# Designing a minibinder against Similichlamydia ribosome-binding factor A

The target is ribosome-binding factor A from Similichlamydia, a member of a bacterial protein family that helps the small ribosomal subunit mature.

Target sequence: MRRRKARLDSLLREVIGEVIRDRVADPRVSSFLTITEVDVSPDLRRARVGVSILGSQEEREVTLRTLQNMSKFVGTEAARLVTLRYFPSLQFFSDRRIEEAARLEELLRQANYTG

Starting binder sequence: MSELDKKIVKAARESVAFLDDLISQIEKSGDKSKLAVEFKKQLTSLRDRLKGIIKFIEERAARQ

Here is the predicted structure of the unmutated complex.
Amino acid sequence: MRRRKARLDSLLREVIGEVIRDRVADPRVSSFLTITEVDVSPDLRRARVGVSILGSQEEREVTLRTLQNMSKFVGTEAARLVTLRYFPSLQFFSDRRIEEAARLEELLRQANYTG
Amino acid sequence: MSELDKKIVKAARESVAFLDDLISQIEKSGDKSKLAVEFKKQLTSLRDRLKGIIKFIEERAARQ
């Protein structure tokens, strides 16, 4: 069960990333994004998709909202790339770890932790 | 090393590991577009700056 779930999560992470990169042409979606994780529900009906976006807070919010609004399109395109009989509904969430890392670096640099 | 320094190093190391994973994903994807190259460059720069901070803290602590 854990091994099958881990393989499914990894497969969907790769495929969803490919769809967004190659098949989403909406200018409101930032080109500076990556899929950081996918967590498929035990019943295989839903998947939480972590998105990390390099940009301003506004750019991140617009990108996330736009991806969620087209989540059915993304799921449909992803389903064509895999052999799944049923494709889970996608819920996108913001993974803020890039911006957290940048904030940490900035604070430490300004506090002279850079030598 | 102070307790504050230990917390800073821990947080910075966690960020470095996360950034390494993202950089690896971009490399594995084979995406050579101008945007992917720029994104990877910015992530690499940030990771390297954090690694420099870790090194600075550890070297300072070793001298004290």

The site on the target takes in a helical stretch around Arg13 and Arg21, a loop and strands including Phe32, Thr34 and Leu54, and a helix from Arg97 to Leu108 that leads into a tail carrying Tyr113. The binder has 64 residues and forms two helices joined by a loop.

All structures and binding outcomes described here are computational predictions, not measurements. Each mutant is made from, and compared with, the best design so far, called the template. Substitutions are always in the binder.

## 1. Glu38 to Val

The bottom line on Glu38 to Val is that predicted binding is about the same. Glu38, in the second helix, rests against the target's Phe32, which the shorter valine only grazes. This contact seems to contribute little, and Glu38 stays.

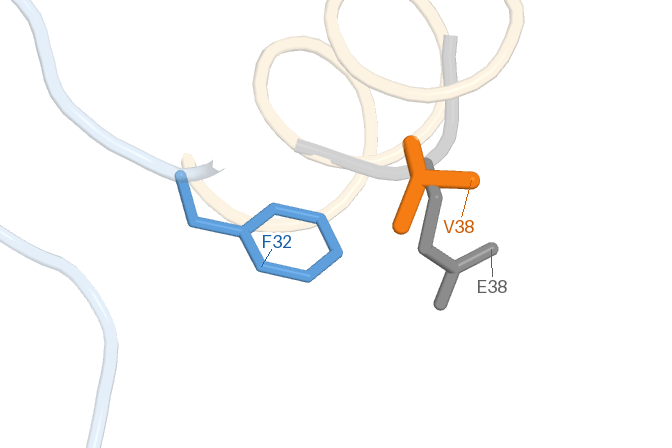
Glu38 to Val beside the target's Phe32, with the old side chain in gray, the new one in orange and target residues in blue. Here and below, any dashes link polar atoms that lie close in one sampled model; the description keeps to bonds found in a majority of the models.

## 2. Ser15 to Tyr, Gln42 to Met and Phe56 to Asn

Together, Ser15 to Tyr, Gln42 to Met and Phe56 to Asn give a stronger predicted binder. In the first helix, Ser15 reaches only the target's Ala101, whereas tyrosine lies across Arg97, Glu100, Ala101 and Leu104 and hydrogen bonds to Glu100. In the second helix, Met42 gives up glutamine's contact with the target's Leu54 and just brushes Ile98. Asn56 trades phenylalanine's packing on the target's tail for a hydrogen bond to the Tyr113 backbone.

Elsewhere, binder Asp5 gains a hydrogen bond to that same Tyr113, and binder Leu50 leaves the target's Leu104. The broad coverage by Tyr15 is a plausible source of the gain, but no substitution is isolated. All three enter the template.

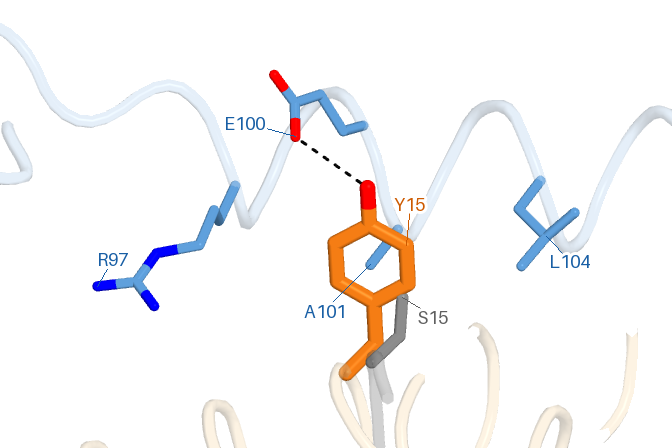
Ser15 to Tyr with the target's Arg97, Glu100, Ala101 and Leu104.

## 3. Leu35 to Ala

Once Leu35 becomes Ala, the modelled interaction with the target is strengthened. Both side chains, early in the second helix, pack against the target's Phe32. Binder Lys28 gains a salt bridge to the target's Glu14, while binder Ile53 loses contact with the target's Tyr113. A smaller residue may let the binder settle more comfortably, though the contacts do not clearly explain the gain. Ala35 is carried forward.

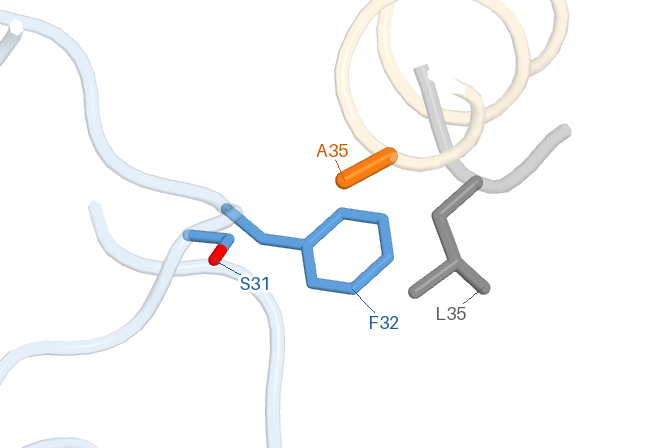
Leu35 to Ala next to the target's Ser31 and Phe32.

## 4. Leu43 to Arg

Here Leu43 to Arg is examined, and predicted binding is essentially unaffected. In the second helix, leucine's hydrophobic contact with the target's Ile98 gives way to a hydrogen bond to Thr34. Binder Leu22 and Phe39 lose some packing, and the Lys28 salt bridge opens. The new bond may offset these losses. The template keeps Leu43.

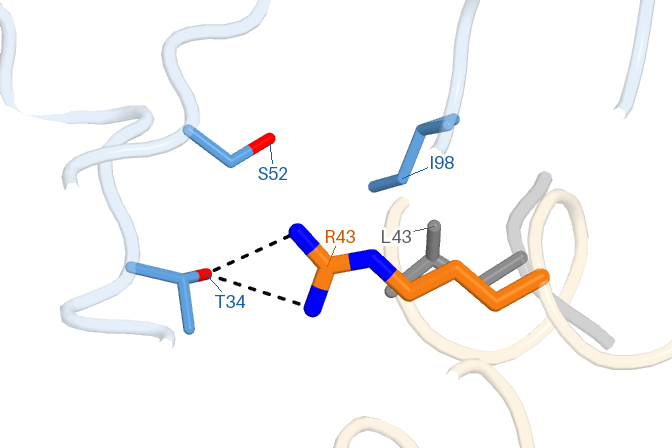
Leu43 to Arg among the target's Thr34, Ser52 and Ile98.

## 5. Gln25 to Phe

The bottom line on Gln25 to Phe is greatly improved predicted binding. Gln25, late in the first helix, hydrogen bonds to the target's Thr34 and the backbone of Ile35. Phenylalanine cannot make those bonds and instead packs against the target's Arg13, Glu14 and Ile35.

Arginine and glutamate have hydrocarbon stems beneath their charged tips, and covering these with a ring probably pays better than polar bonds that compete with water. The gain comes despite the loss of binder Lys28's salt bridge. Phe25 joins the template.

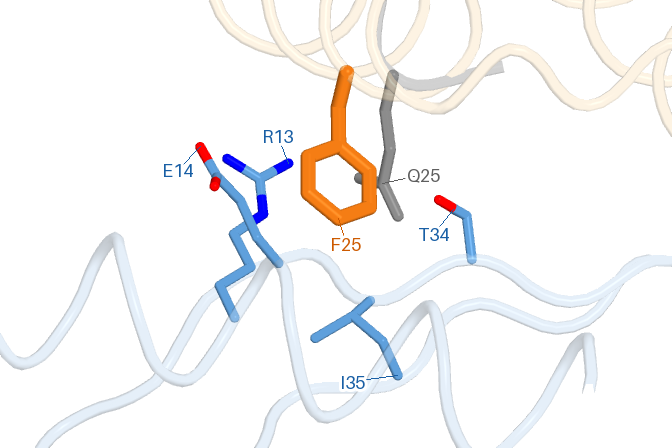
Gln25 to Phe with the target's Arg13, Glu14, Thr34 and Ile35.

## 6. Tyr15 to Phe

Tyr15 to Phe leaves an equally good binder in the predictions. Removing the hydroxyl removes the hydrogen bond to the target's Glu100, but the ring still covers Arg97, Glu100, Ala101 and Leu104. Packing therefore appears to matter more here than the bond. Tyr15 is retained.

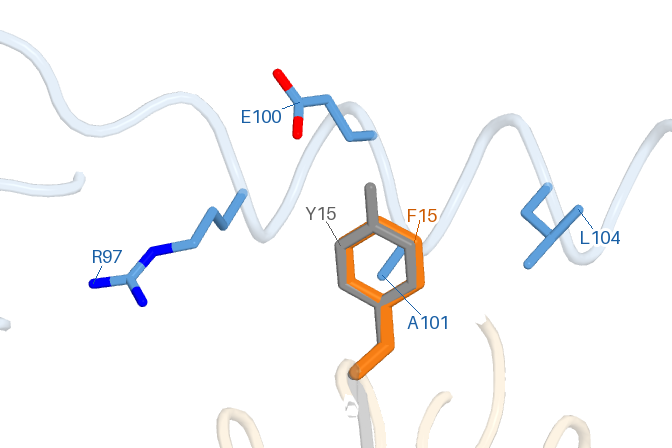
Tyr15 to Phe against the target's Arg97, Glu100, Ala101 and Leu104.

## 7. Ile26 to Ser

Once Ile26 becomes Ser, the computed interaction is about as strong as the template's. Isoleucine, late in the first helix, touches the target's Thr34, while the small, polar serine makes no lasting contact. That packing looks dispensable, unlike the ring next door, but the template keeps Ile26.

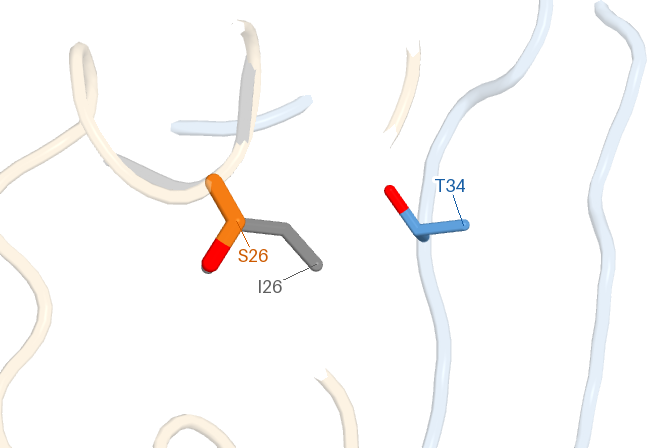
Ile26 to Ser near the target's Thr34.

## 8. Ala11 to Ile, Phe25 to Gln and Glu58 to Lys

This mutant combines Ala11 to Ile, Phe25 to Gln and Glu58 to Lys, and predicted binding is sharply diminished. Position 11 only skims the target's Leu104 with either side chain, and position 58 stays clear of the target. Gln25 touches the target's Arg13 and bonds to the Ile35 backbone, but loses the ring's packing on Glu14 and Ile35. Binder Ala35 also slips off the target's Ser31 and Phe32.

Given mutant 5, losing Phe25 is the likeliest cause. None of the substitutions is kept.

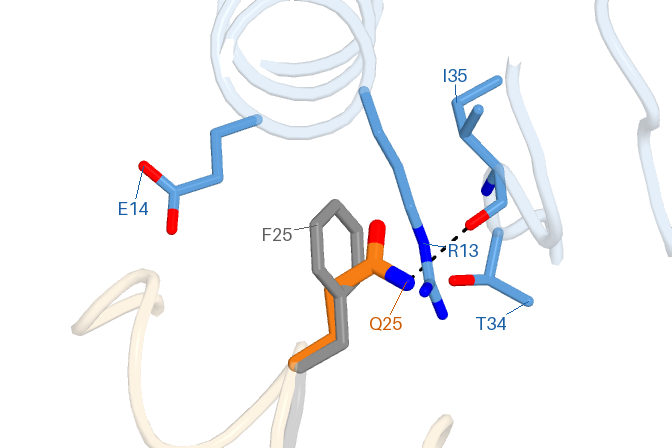
Phe25 to Gln with the target's Arg13, Glu14, Thr34 and Ile35.

## 9. Arg60 to Tyr

For Arg60 to Tyr, the bottom line is little change in expected binding. Arg60, near the end of the second helix, makes only glancing contact with the target's Asn112 and Tyr113, and tyrosine finds no stable partner. A ring seems to offer nothing without a surface to cover. Arg60 remains.

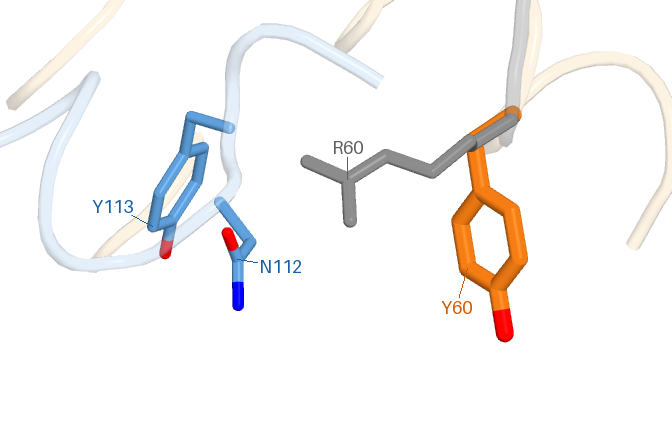
Arg60 to Tyr near the target's Asn112 and Tyr113.

## 10. Phe18 to Leu

Phe18 to Leu leaves predicted binding about as good as before. From the middle of the first helix, phenylalanine reaches the target's Thr36, Arg97 and Ile98, while leucine holds only Arg97. The contacts do not explain why this loss is tolerated. The template keeps Phe18.

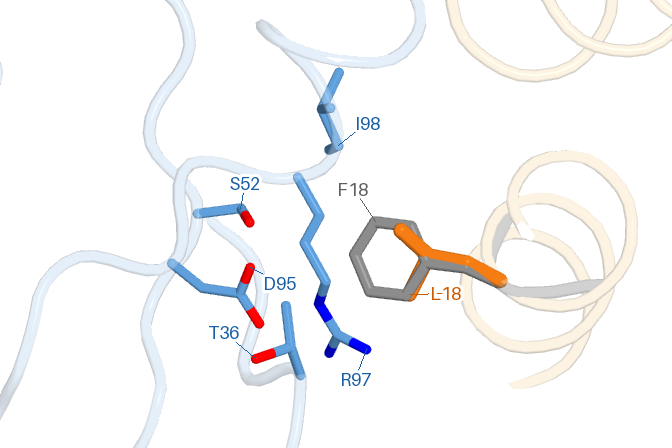
Phe18 to Leu with the target's Thr36, Ser52, Asp95, Arg97 and Ile98.

## 11. Ala12 to Tyr

Once Ala12 becomes Tyr, the modelled interaction is undermined. Alanine, in the first helix, scarcely reaches the target's Leu104. Tyrosine packs on Leu104 and Leu108 and hydrogen bonds to the backbone of Leu104 and Glu105, yet binder Asn56 loses its bond to the target's Tyr113 backbone. Making room for the ring may disturb the fit along the target's tail. Ala12 stays.

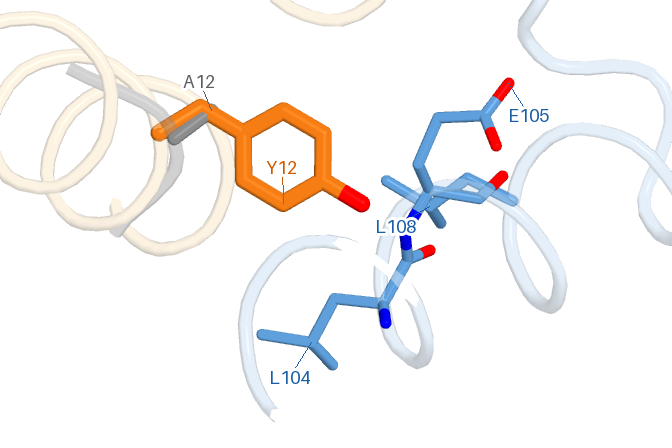
Ala12 to Tyr beside the target's Leu104, Glu105 and Leu108.

## 12. Leu19 to Tyr

Here the substitution is Leu19 to Tyr, and predicted binding is diminished by it. Leucine, in the first helix, lightly touches the target's Ile98 and Ala101, and tyrosine packs on Ala101. Binder Met42 gains contact with the target's Phe32, but Ala35 leaves the target's Ser31 and Phe32, and Phe39 leaves the target's Ile98. The extra bulk probably shifts the second helix out of position. Leu19 is retained.

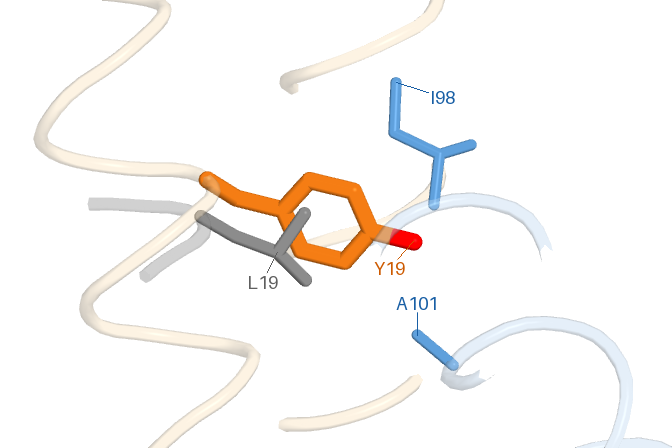
Leu19 to Tyr next to the target's Ile98 and Ala101.

## 13. Ala35 to Gly

The bottom line on Ala35 to Gly is that computed binding holds steady. Without the methyl group, contact with the target's Ser31 and Phe32 becomes faint, while binder Phe39 picks up the target's Ser52. Taken with mutant 3, this suggests that being small matters more at position 35 than packing does. The template keeps Ala35.

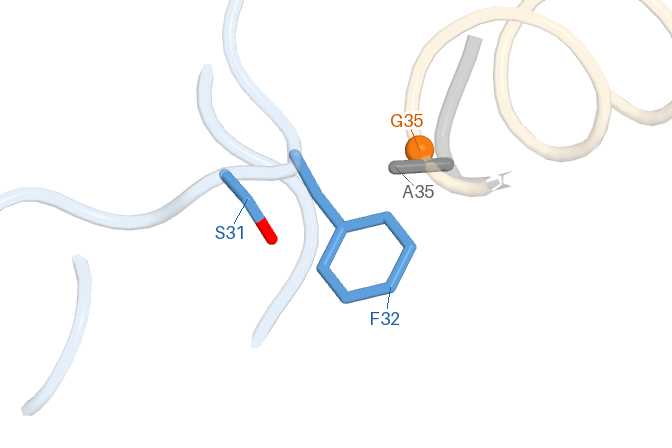
Ala35 to Gly beside the target's Ser31 and Phe32.

## 14. Ser29 to Trp, Ala35 to Asn and Phe39 to Asn

Ser29 to Trp, Ala35 to Asn and Phe39 to Asn together leave a weaker predicted binder. At the end of the first helix, Trp29 packs on the target's Arg21, which serine hardly reaches. Asn35 hydrogen bonds to the target's Ser31 and still touches Phe32, and binder Lys28 regains its salt bridge.

In the second helix, however, Phe39 spans the target's Phe32, Leu33, Thr34, Leu54 and Ile98, and asparagine retains only Leu54. Placing a small amide in this largely hydrophobic patch is the probable cost, although it is not tested alone. The template is unchanged.

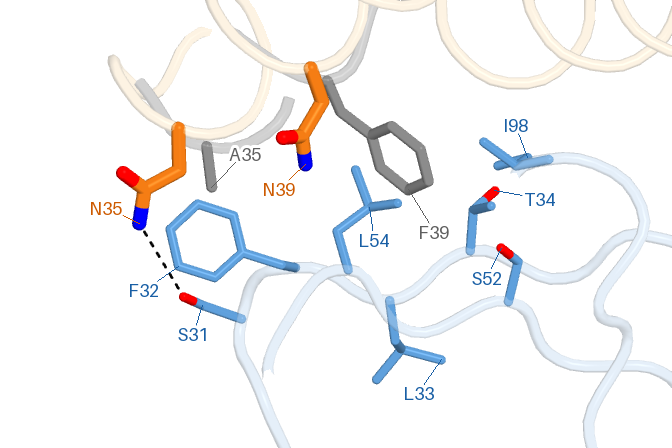
Phe39 to Asn and Ala35 to Asn with the target's Ser31, Phe32, Leu33, Thr34, Ser52, Leu54 and Ile98.

## 15. Tyr15 to Ile, Phe18 to Ile and Ala35 to Gly

Once Tyr15 to Ile, Phe18 to Ile and Ala35 to Gly are made, the predicted interaction is severely weakened. Ile15 holds only the target's Ala101, Ile18 only Arg97, and Gly35 just skims Ser31 and Phe32. Binder Phe39 exchanges the target's Ile98 for Ser52, and binder Ile53 loses the target's Glu105.

Gly35 and Leu18 are each tolerated alone, so suspicion falls on losing the ring at position 15, or both rings at once. Isoleucine at 18 could also fit worse than leucine. The mutant is set aside.

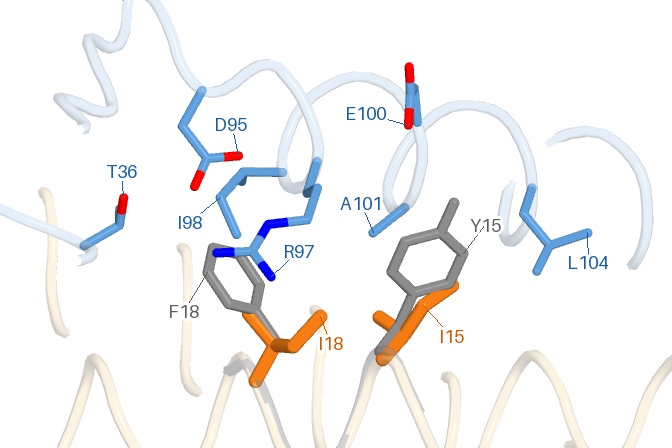
Tyr15 to Ile and Phe18 to Ile with the target's Thr36, Asp95, Arg97, Ile98, Glu100, Ala101 and Leu104.

## 16. Asp5 to Glu, Phe18 to Val and Phe25 to Leu

Here Asp5 to Glu, Phe18 to Val and Phe25 to Leu are examined together, and modelled binding falls steeply. Early in the first helix, Glu5 loses aspartate's hydrogen bond to the target's Tyr113. Val18 keeps only the target's Arg97, and Leu25 touches Arg13 and Thr36 but no longer Glu14 or Ile35. Binder Asp21 loses its salt bridge to the target's Arg13, and Leu22 comes away from the target's Thr34.

Leucine may be a poor stand-in for the flat ring at 25, though the other substitutions could share the blame. None is adopted.

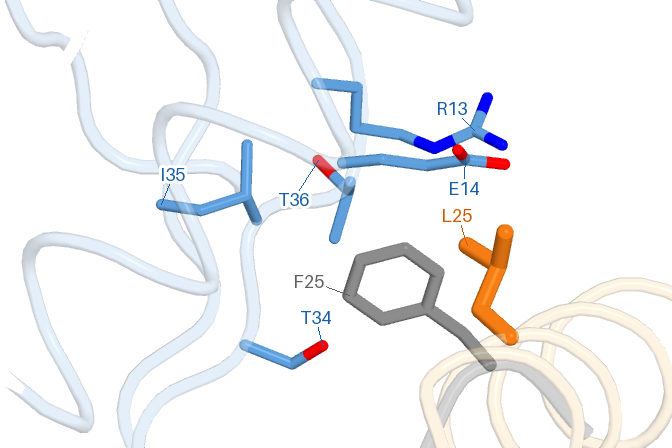
Phe25 to Leu with the target's Arg13, Glu14, Thr34, Ile35 and Thr36.

## 17. Arg60 to Ile

The bottom line on Arg60 to Ile is no appreciable change in predicted binding. Arginine's faint contacts with the target's Asn112 and Tyr113 disappear, and nothing replaces them. As with mutant 9, the position appears to lie outside the working interface. Arg60 stays.

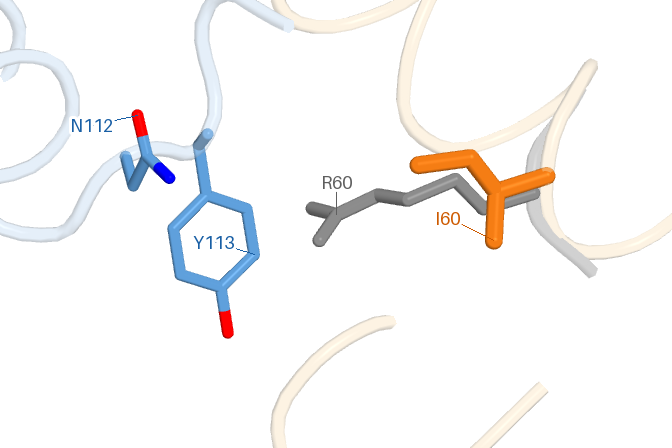
Arg60 to Ile near the target's Asn112 and Tyr113.

## What this target wants from a binder

The best design is mutant 5, which carries Tyr15, Phe25, Ala35, Met42 and Asn56. It is predicted to bind far better than the starting design, and its interface is modelled with confidence.

Best binder sequence: MSELDKKIVKAAREYVAFLDDLISFIEKSGDKSKAAVEFKKMLTSLRDRLKGIIKNIEERAARQ

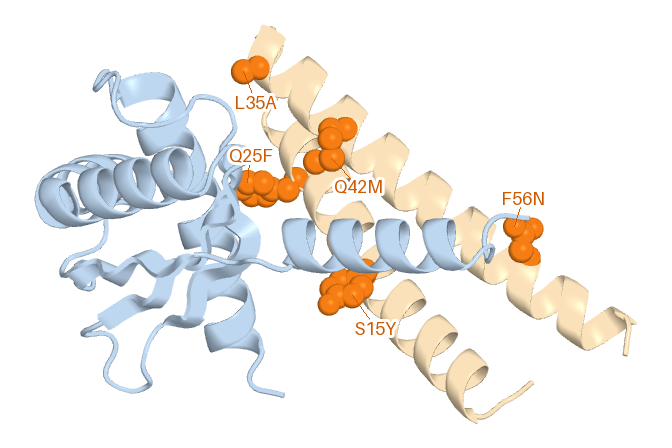
The whole final complex, with the target in pale blue, the binder in pale orange and side chains that differ from the start as orange spheres.

The predictions favor aromatic rings on broad target surfaces. The clearest case is binder Phe25, over the target's Arg13, Glu14 and Ile35. Combined mutants also point to tyrosine or phenylalanine at 15, along the target's Arg97 to Leu104, and to Phe39 in the patch around the target's Phe32, Leu54 and Ile98. Position 35 does best small, as alanine or glycine.

In the model, binder Ile8, Leu22, Leu46 and Ile53 add hydrophobic packing, while Asp21 and Arg49 pair with the target's Arg13 and Glu105, though none of these is varied. Positions 18, 26, 38, 43 and 60 tolerate the single substitutions tried.

The predictions argue against tyrosine at 12 or 19, where added bulk comes with lost contacts elsewhere, and against removing several interface rings together. Above all, they favor keeping ring packing intact over trading it for a hydrogen bond.